# Mutating a minibinder against a bacterial CdiA-CT RNase A domain

An arginine stood out in the binding site, sharing a loop with two oppositely charged aspartates just ahead of a strand. The site belonged to a bacterial CdiA-CT RNase A domain-containing protein, the target of a 63-residue minibinder. All structures and effects were computed, and none came from experiment.

Target sequence: MPITVAGDDLNVKSVDWDHLLTQHGLEGCNAAMTSGWQRKSKWYDAKGEEGIKEEVNRAFDMFRQHAKQQGTVTLQQDGDGRSVVDVDVQEAVGTGLSGSQTTHVRLVLEVKHSGDTHIVTAFPL

Starting binder: QKYTVYIDDESLQYMIGEAAIEDENGNVTVESLPLYDVPKEKRKEAFIKFLKEQGYDAEEYNQ

Here is the predicted structure of the unmutated complex.
């Protein structure tokens, strides 16, 4: 069931930072490939955890500004009320699943009709 | 041709399943499938079926 919200109402209520940083940002995703480790997209972490948080927040702000420019946004939802938004932040943020550098961020969101948003995870695409 | 298929199990928790497909020469491609209409517990089975239909039939699917 799609959800439609006013761009002006979009706001971040919470972010699952522990999940996001564990899965894509720190040593977990860089584990050796010697035993068939699952390939993951990875944030560049040269500026540490704070740098990754800045990129995530910037990606959401760009999504929000686009939605405000359009007035409303309509998002597809899965059975848990989660939506996916892909944002080009126009600077290299990390490597995608292929291992290639990317400027694109995927946001996994839970958006309420109020516009209150939980960021479930975010990663380079 | 033999493939090593790495399904991103985290992606199966969200709307769009993704897998990295590595061929015998080490070339990697990414396959994606929207799964928002599939119950979470059935998504991996559906995605493996899709990958086999695309020709990526592997003896095992890694994560």
């Amino acid at each position: 069931m799609p959800i439609t919200v006013a761009g002006d109402d979009l706001n971040v209520k919470s972010v699952d930072w522990d999940h996001l940083l564990t899965q894509h940002g720190l040593e977990g995703c860089n584990a050796a490939m010697t035993s068939g480790w699952q390939r993951k997209s990875k944030w560049y972490d040269a500026k540490g955890e704070e740098g990754i948080k800045e990129e995530v927040n910037r990606a959401f702000d760009m999504f929000r500004q686009h939605a405000k420019q359009q007035g409303t946004v309509t998002l597809q939802q899965d059975g848990d009320g989660r939506s996916v938004v892909d944002v080009d932040v126009q600077e290299a943020v990390g490597t995608g699943l292929s291992g290639s550098q990317t400027t694109h961020v995927r946001l996994v969101l839970e958006v309420k009709h109020s516009g209150d948003t939980h960021i479930v995870t975010a990663f380079p695409l | 041709q033999k493939y090593t298929v790495y399904i991103d199990d985290e992606s199966l928790q969200y709307m769009i399943g993704e897998a990295a497909i590595e061929d015998e020469n080490g070339n990697v491609t990414v396959e994606s499938l929207p799964l928002y209409d599939v119950p979470k517990e059935k998504r991996k089975e559906a995605f493996i079926k899709f990958l086999k239909e695309q020709g990526y039939d592997a003896e095992e699917y890694n994560q």

Each design was made from the template, meaning the best binder so far.

## Design 1: Val30→Ser

Once Val30→Ser was introduced, the predicted interaction weakened. Val30, on the binder's third strand, had rested against target Leu97 and Ser98. The mutant could not be placed reliably, but a small polar serine probably made a poor partner for leucine.

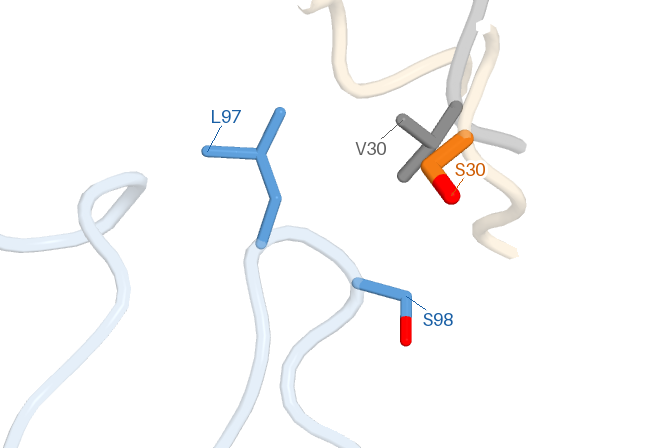
Val30→Ser is shown with the old side chain in gray, the new one in orange, and target Leu97 and Ser98 in blue. These views use one predicted model apiece and draw its polar contacts as dashes; the discussion ignores those that don't recur across predictions.

## Design 2: Asp9→Asn

Relative to the template, Asp9→Asn made an essentially equivalent binder in the prediction. Neither side chain at this first-helix position held a target contact. Elsewhere, binder Tyr36 gained packing with target Gln76, and binder Lys40 lost packing with target Asp80. The template was retained.

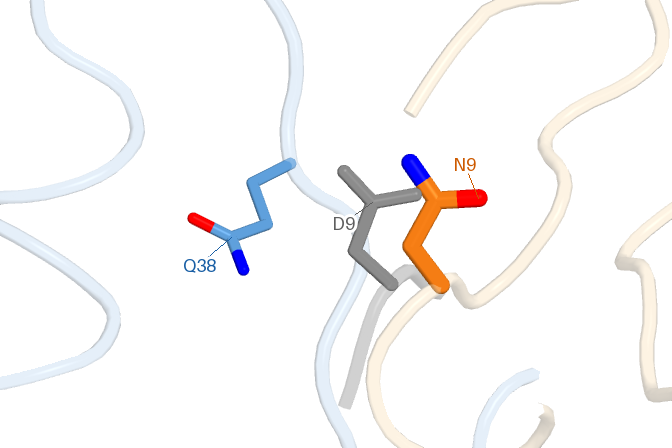
Asp9→Asn is shown with target Gln38.

## Design 3: Glu18→Ala

With Glu18→Ala, the predicted affinity fell. Glu18, on the binder's second strand, had formed a salt bridge with target Arg106. Alanine lacked both charge and reach, and either loss may have mattered, though the mutant's placement was uncertain.

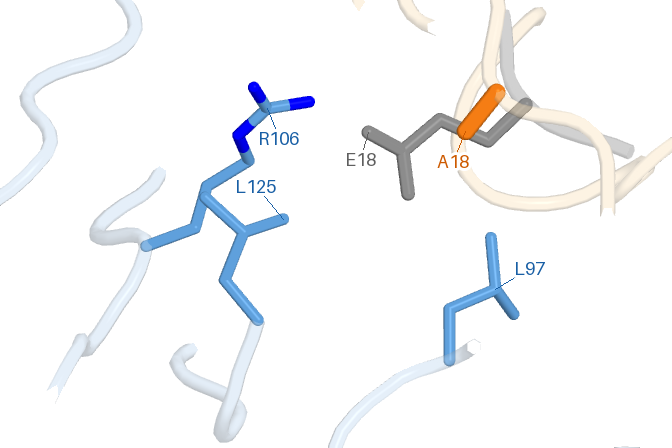
Glu18→Ala is shown with target Leu97, Arg106 and Leu125.

## Design 4: Glu10→Ile + Glu18→Asp + Tyr36→Phe + Gln63→Glu

With these four mutations in place, the target was predicted to be engaged far worse than by the template. Glu10, in the binder's first helix, had hydrogen-bonded to target His19 and His24 and paired with target Lys40, interactions that an isoleucine side chain could not make. Binder Glu18 had reached target Arg106, while the loop residues Tyr36 and Gln63 had respectively leaned on target Asp78 and grazed target Gly36. No dependable complex emerged, and no single mutation could be blamed.

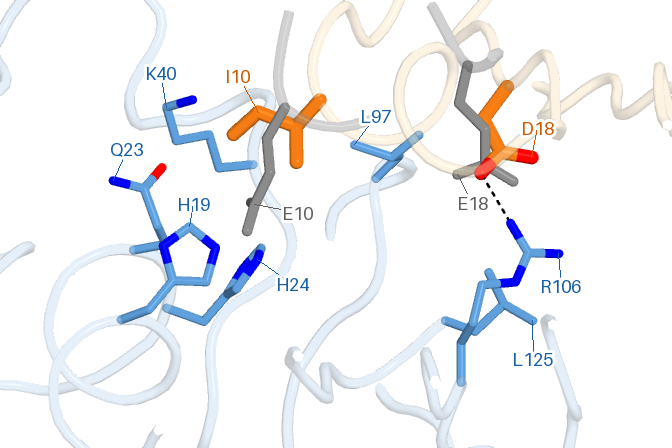
Glu10→Ile and Glu18→Asp are shown with target residues including His19, His24, Lys40 and Arg106.

## Design 5: Gly17→Pro

Gly17→Pro improved predicted binding and was carried forward. Neither residue made steady contact from this binder loop. The shifts at binder Tyr36 and Lys40 matched those of the neutral Asp9→Asn, so contacts did not explain the gain. Proline may have helped by restricting a flexible backbone.

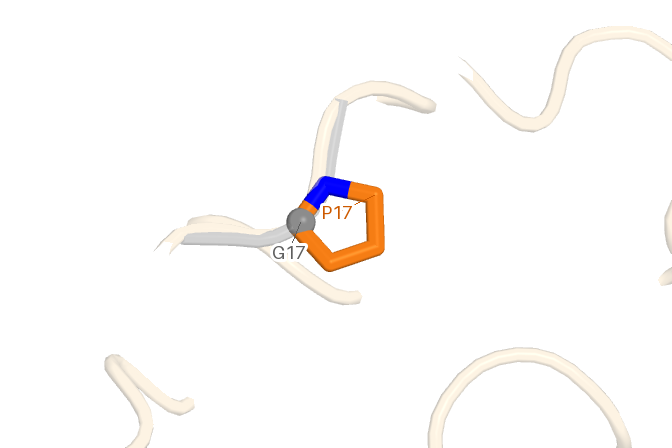
Gly17→Pro is shown with no target residue close enough to draw.

## Design 6: Asp9→Thr + Met15→Gly + Leu33→Asp + Ile48→Leu

Once these four mutations were introduced, the modelled interaction weakened greatly, leaving no trustworthy binding geometry. Of the replaced residues, only Met15, in a binder loop, had steadily touched the target, at Asp78, Arg82, Ser83 and Val84. Losing that side chain was a plausible cause, although this design did not isolate it.

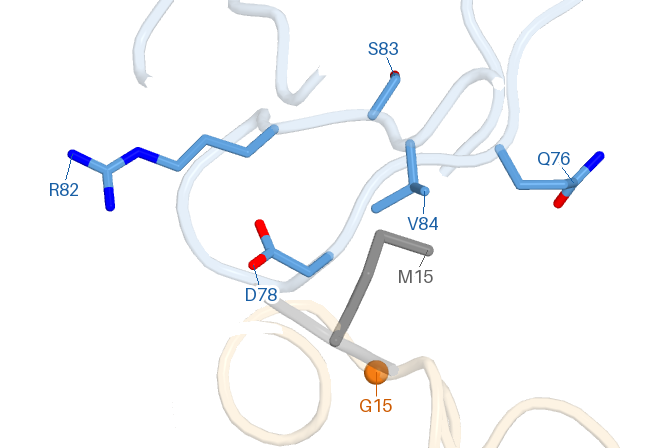
Met15→Gly is shown with target Gln76, Asp78, Arg82, Ser83 and Val84.

## Design 7: Gln54→Asn

Relative to the template, Gln54→Asn gave a binder predicted to be about equal, and it was not kept. Neither amide engaged the target from this position in the binder's second helix.

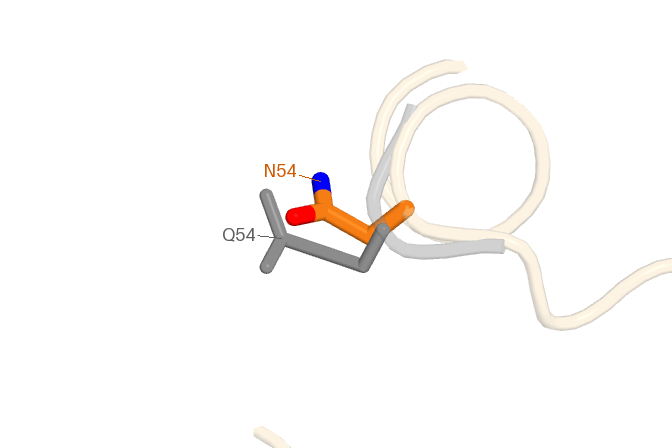
Gln54→Asn is shown with no target residue nearby.

## Design 8: Glu10→Met

With Glu10→Met, the computed affinity fell sharply. Binder Glu10 had hydrogen-bonded to target His19 and His24, packed against His19 and Gln23, and formed a salt bridge with Lys40. The mutant's position was unresolved, but an uncharged, greasy methionine probably suited this polar cluster badly.

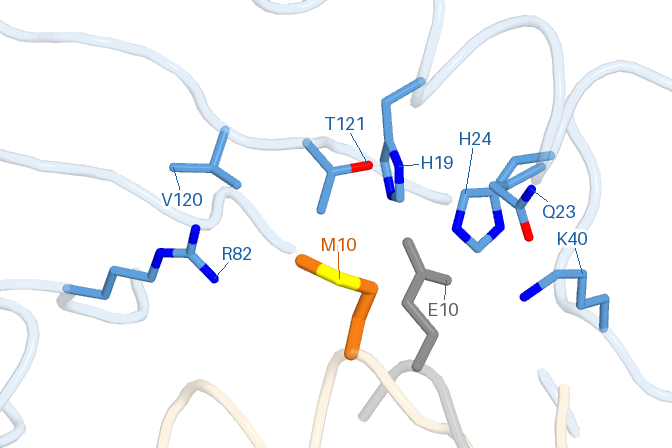
Glu10→Met is shown with target residues including His19, Gln23, His24 and Lys40.

## Design 9: Glu10→Ala

With Glu10→Ala in place, predicted engagement was worse than with the template. Alanine kept none of the glutamate's contacts, and binder Asp8 exchanged its salt bridge to target Lys40 for packing against target Leu97. The penalty was smaller than with methionine, perhaps because alanine removed the carboxylate without putting nonpolar bulk in its place.

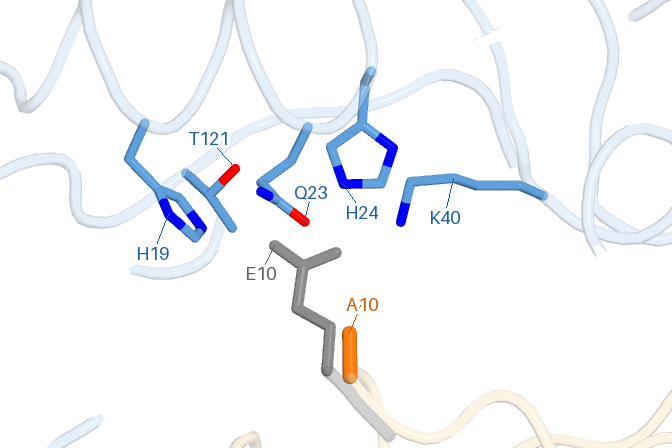
Glu10→Ala is shown with target His19, Gln23, His24, Lys40 and Thr121.

## Design 10: Tyr14→Glu

Tyr14→Glu weakened predicted binding. From its binder loop, the tyrosine had hydrogen-bonded to target His19 and lain against Arg82, Val108, Val120 and Thr121. Glutamate retained only Val108, and binder Glu10 lost its packing with target Gln23. A charged group was probably a poor cover for this partly hydrophobic surface.

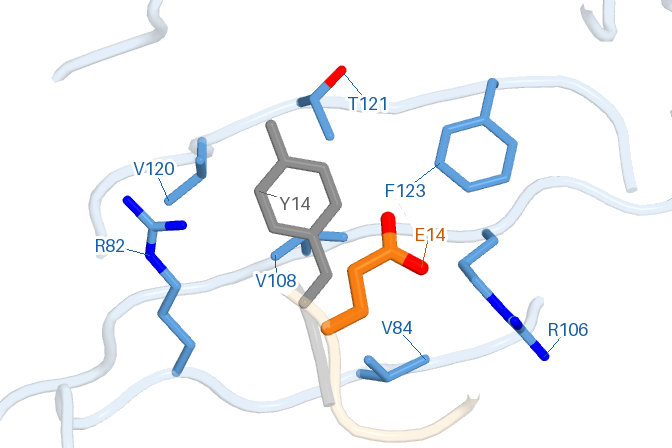
Tyr14→Glu is shown with target residues including Arg82, Val108, Val120 and Thr121.

## Design 11: Gln13→Glu

Once Gln13→Glu was introduced, the predicted interaction persisted almost unaltered. Gln13, in the binder's first helix, had only brushed target Asp78 and Arg82. Glutamate made a backbone hydrogen bond to Arg82, but its charge found no salt bridge. The template stood.

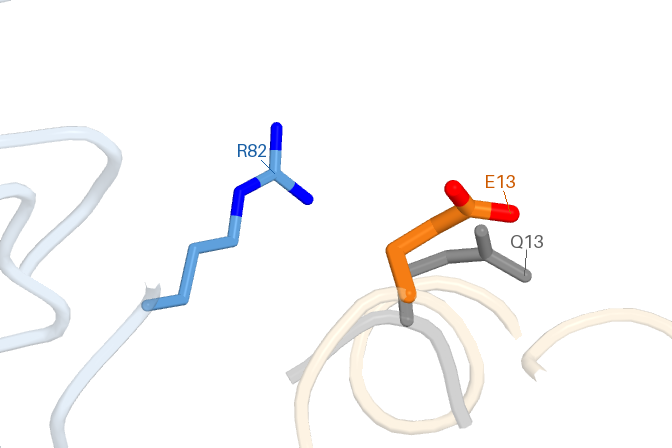
Gln13→Glu is shown with target Arg82.

## Design 12: Met15→Pro

Relative to the template, Met15→Pro made a far better predicted binder, which became the new template. Proline kept methionine's contacts with target Asp78, Arg82 and Val84, dropping Ser83. Binder Tyr36 gained packing against target Gln77 and Asp78 and a hydrogen bond to the backbone of Val84, while binder Glu18 lost its salt bridge to target Arg106. The proline ring may have stiffened the loop while still supplying a packing surface.

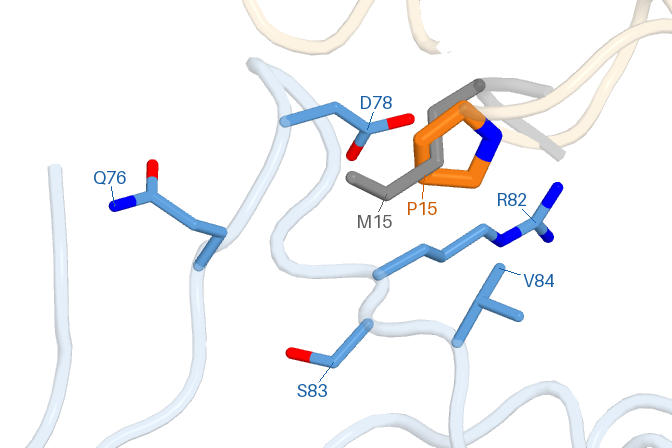
Met15→Pro is shown with target Gln76, Asp78, Arg82, Ser83 and Val84.

## Design 13: Pro15→Gly

With Pro15→Gly, the expected affinity fell steeply. Glycine lost target Arg82 and Val84 and scarcely reached Asp78. Binder Tyr14 picked up target Val84, Arg106 and Phe123, but binder Glu10 lost packing with target His19 and Gln23, and binder Gln13 lost a backbone hydrogen bond to target Arg82. Glycine probably sacrificed both packing and rigidity.

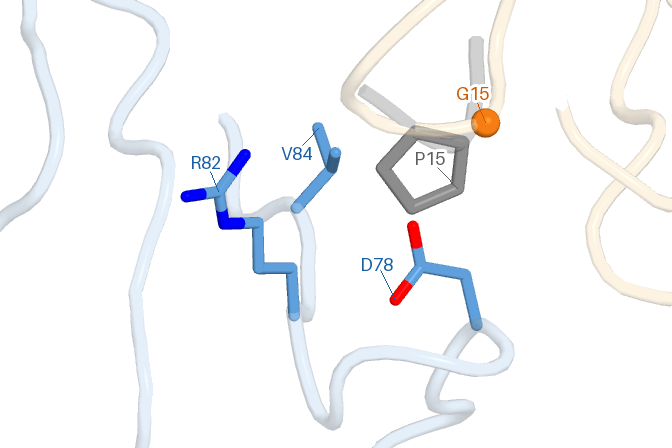
Pro15→Gly is shown with target Asp78, Arg82 and Val84.

## Design 14: Gln63→Asn

With Gln63→Asn in place, the modelled binder engaged the target about as well as the template, which was retained. Neither residue made a lasting contact from the binder's C-terminus.

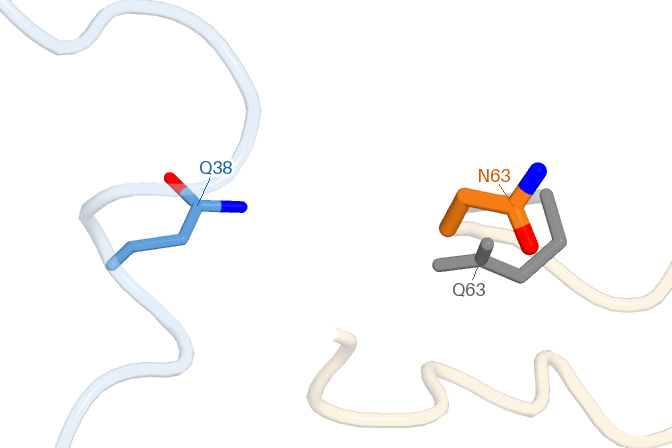
Gln63→Asn is shown with target Gln38.

## Design 15: Tyr14→Leu

Tyr14→Leu had no clear effect on predicted binding and was not adopted here. Leucine gave up the hydrogen bond to target His19 and the contact with Val120, kept Val108 and Thr121, and added Phe123. Binder Val28 also met target Arg39. The new packing may have offset the losses.

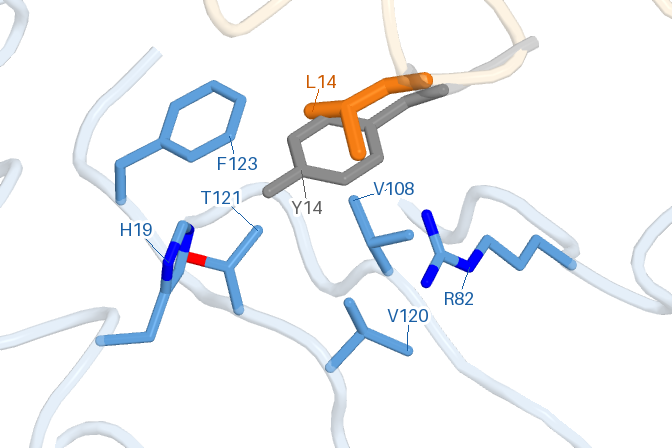
Tyr14→Leu is shown with target His19, Arg82, Val108, Val120, Thr121 and Phe123.

## Design 16: Lys2→Gly + Tyr14→Leu + Glu31→Leu + Gln63→Thr

Once these four mutations were introduced, the predicted interaction strengthened, and all were carried forward. Binder Leu14 sat against target Val108 and Phe123, and binder Thr63 formed a backbone-to-backbone hydrogen bond with target Arg39. Binder positions 2, in a loop, and 31, on the third strand, had no steady contacts before or after.

Elsewhere, binder Arg43 gained packing with target Asp78, binder Lys40 lost packing with target Asp80, and binder Gln13 lost its backbone bond to target Arg82. Because Tyr14→Leu alone had been neutral, the gain presumably required at least one other mutation, but none was isolated.

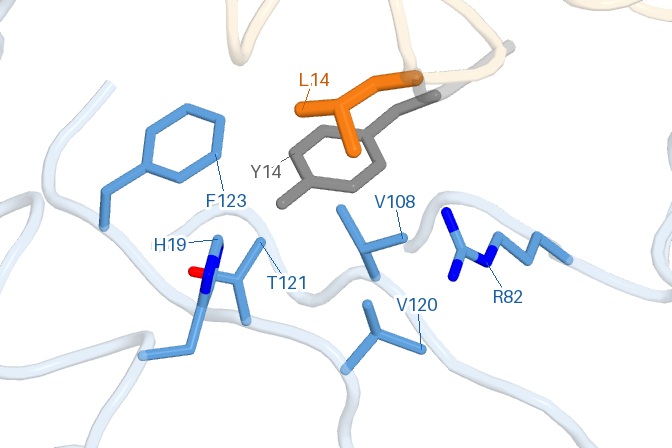
Tyr14→Leu is shown with target residues including His19, Val108 and Phe123.

## Design 17: Ser32→Thr

Relative to the template, Ser32→Thr made a comparable predicted binder and was not kept. This third-strand position held no target contact with either residue, although binder Leu14 lost touch with target Phe123.

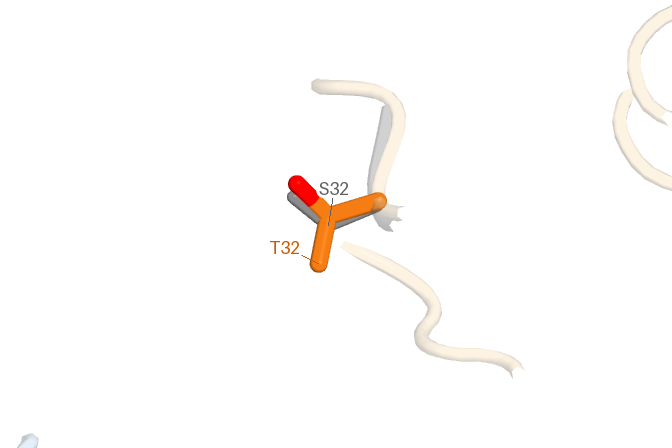
Ser32→Thr is shown with no target residue within drawing range.

## The best design

Design 16 was the best overall and was predicted to bind far better than the start, with a confidently modelled interface. It carried Lys2→Gly + Tyr14→Leu + Met15→Pro + Gly17→Pro + Glu31→Leu + Gln63→Thr.

Final binder: QGYTVYIDDESLQLPIPEAAIEDENGNVTVLSLPLYDVPKEKRKEAFIKFLKEQGYDAEEYNT

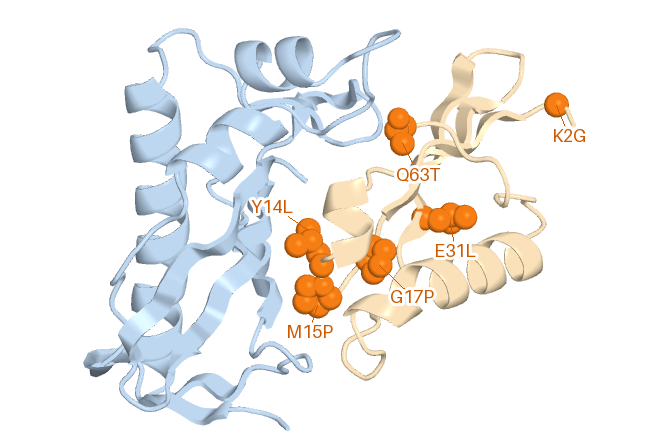
The final complex is shown with the target in pale blue, the binder in pale orange, and side chains that differ from the start as orange spheres.

## What this target wanted from a binder

The predictions favored glutamate at binder position 10, facing target His19, His24 and Lys40, and a large hydrophobic residue, tyrosine or leucine, at position 14 over target Val108. They favored proline at position 15, against target Asp78, Arg82 and Val84, and at position 17, probably for loop shape. Valine was preferred at position 30, against target Leu97 and Ser98. So was glutamate at position 18, although it finally lay against Leu97 and its salt bridge appeared dispensable.

Binder Tyr36 and the salt bridges from binder Asp8, Glu22, Lys40 and Arg43 also supported the modelled interface, but none was tested alone. Conservative mutations at binder positions 9, 13, 32, 54 and 63 made little difference by themselves. The predictions argued against nonpolar residues at 10, an acid at 14, glycine at 15, alanine at 18 and serine at 30.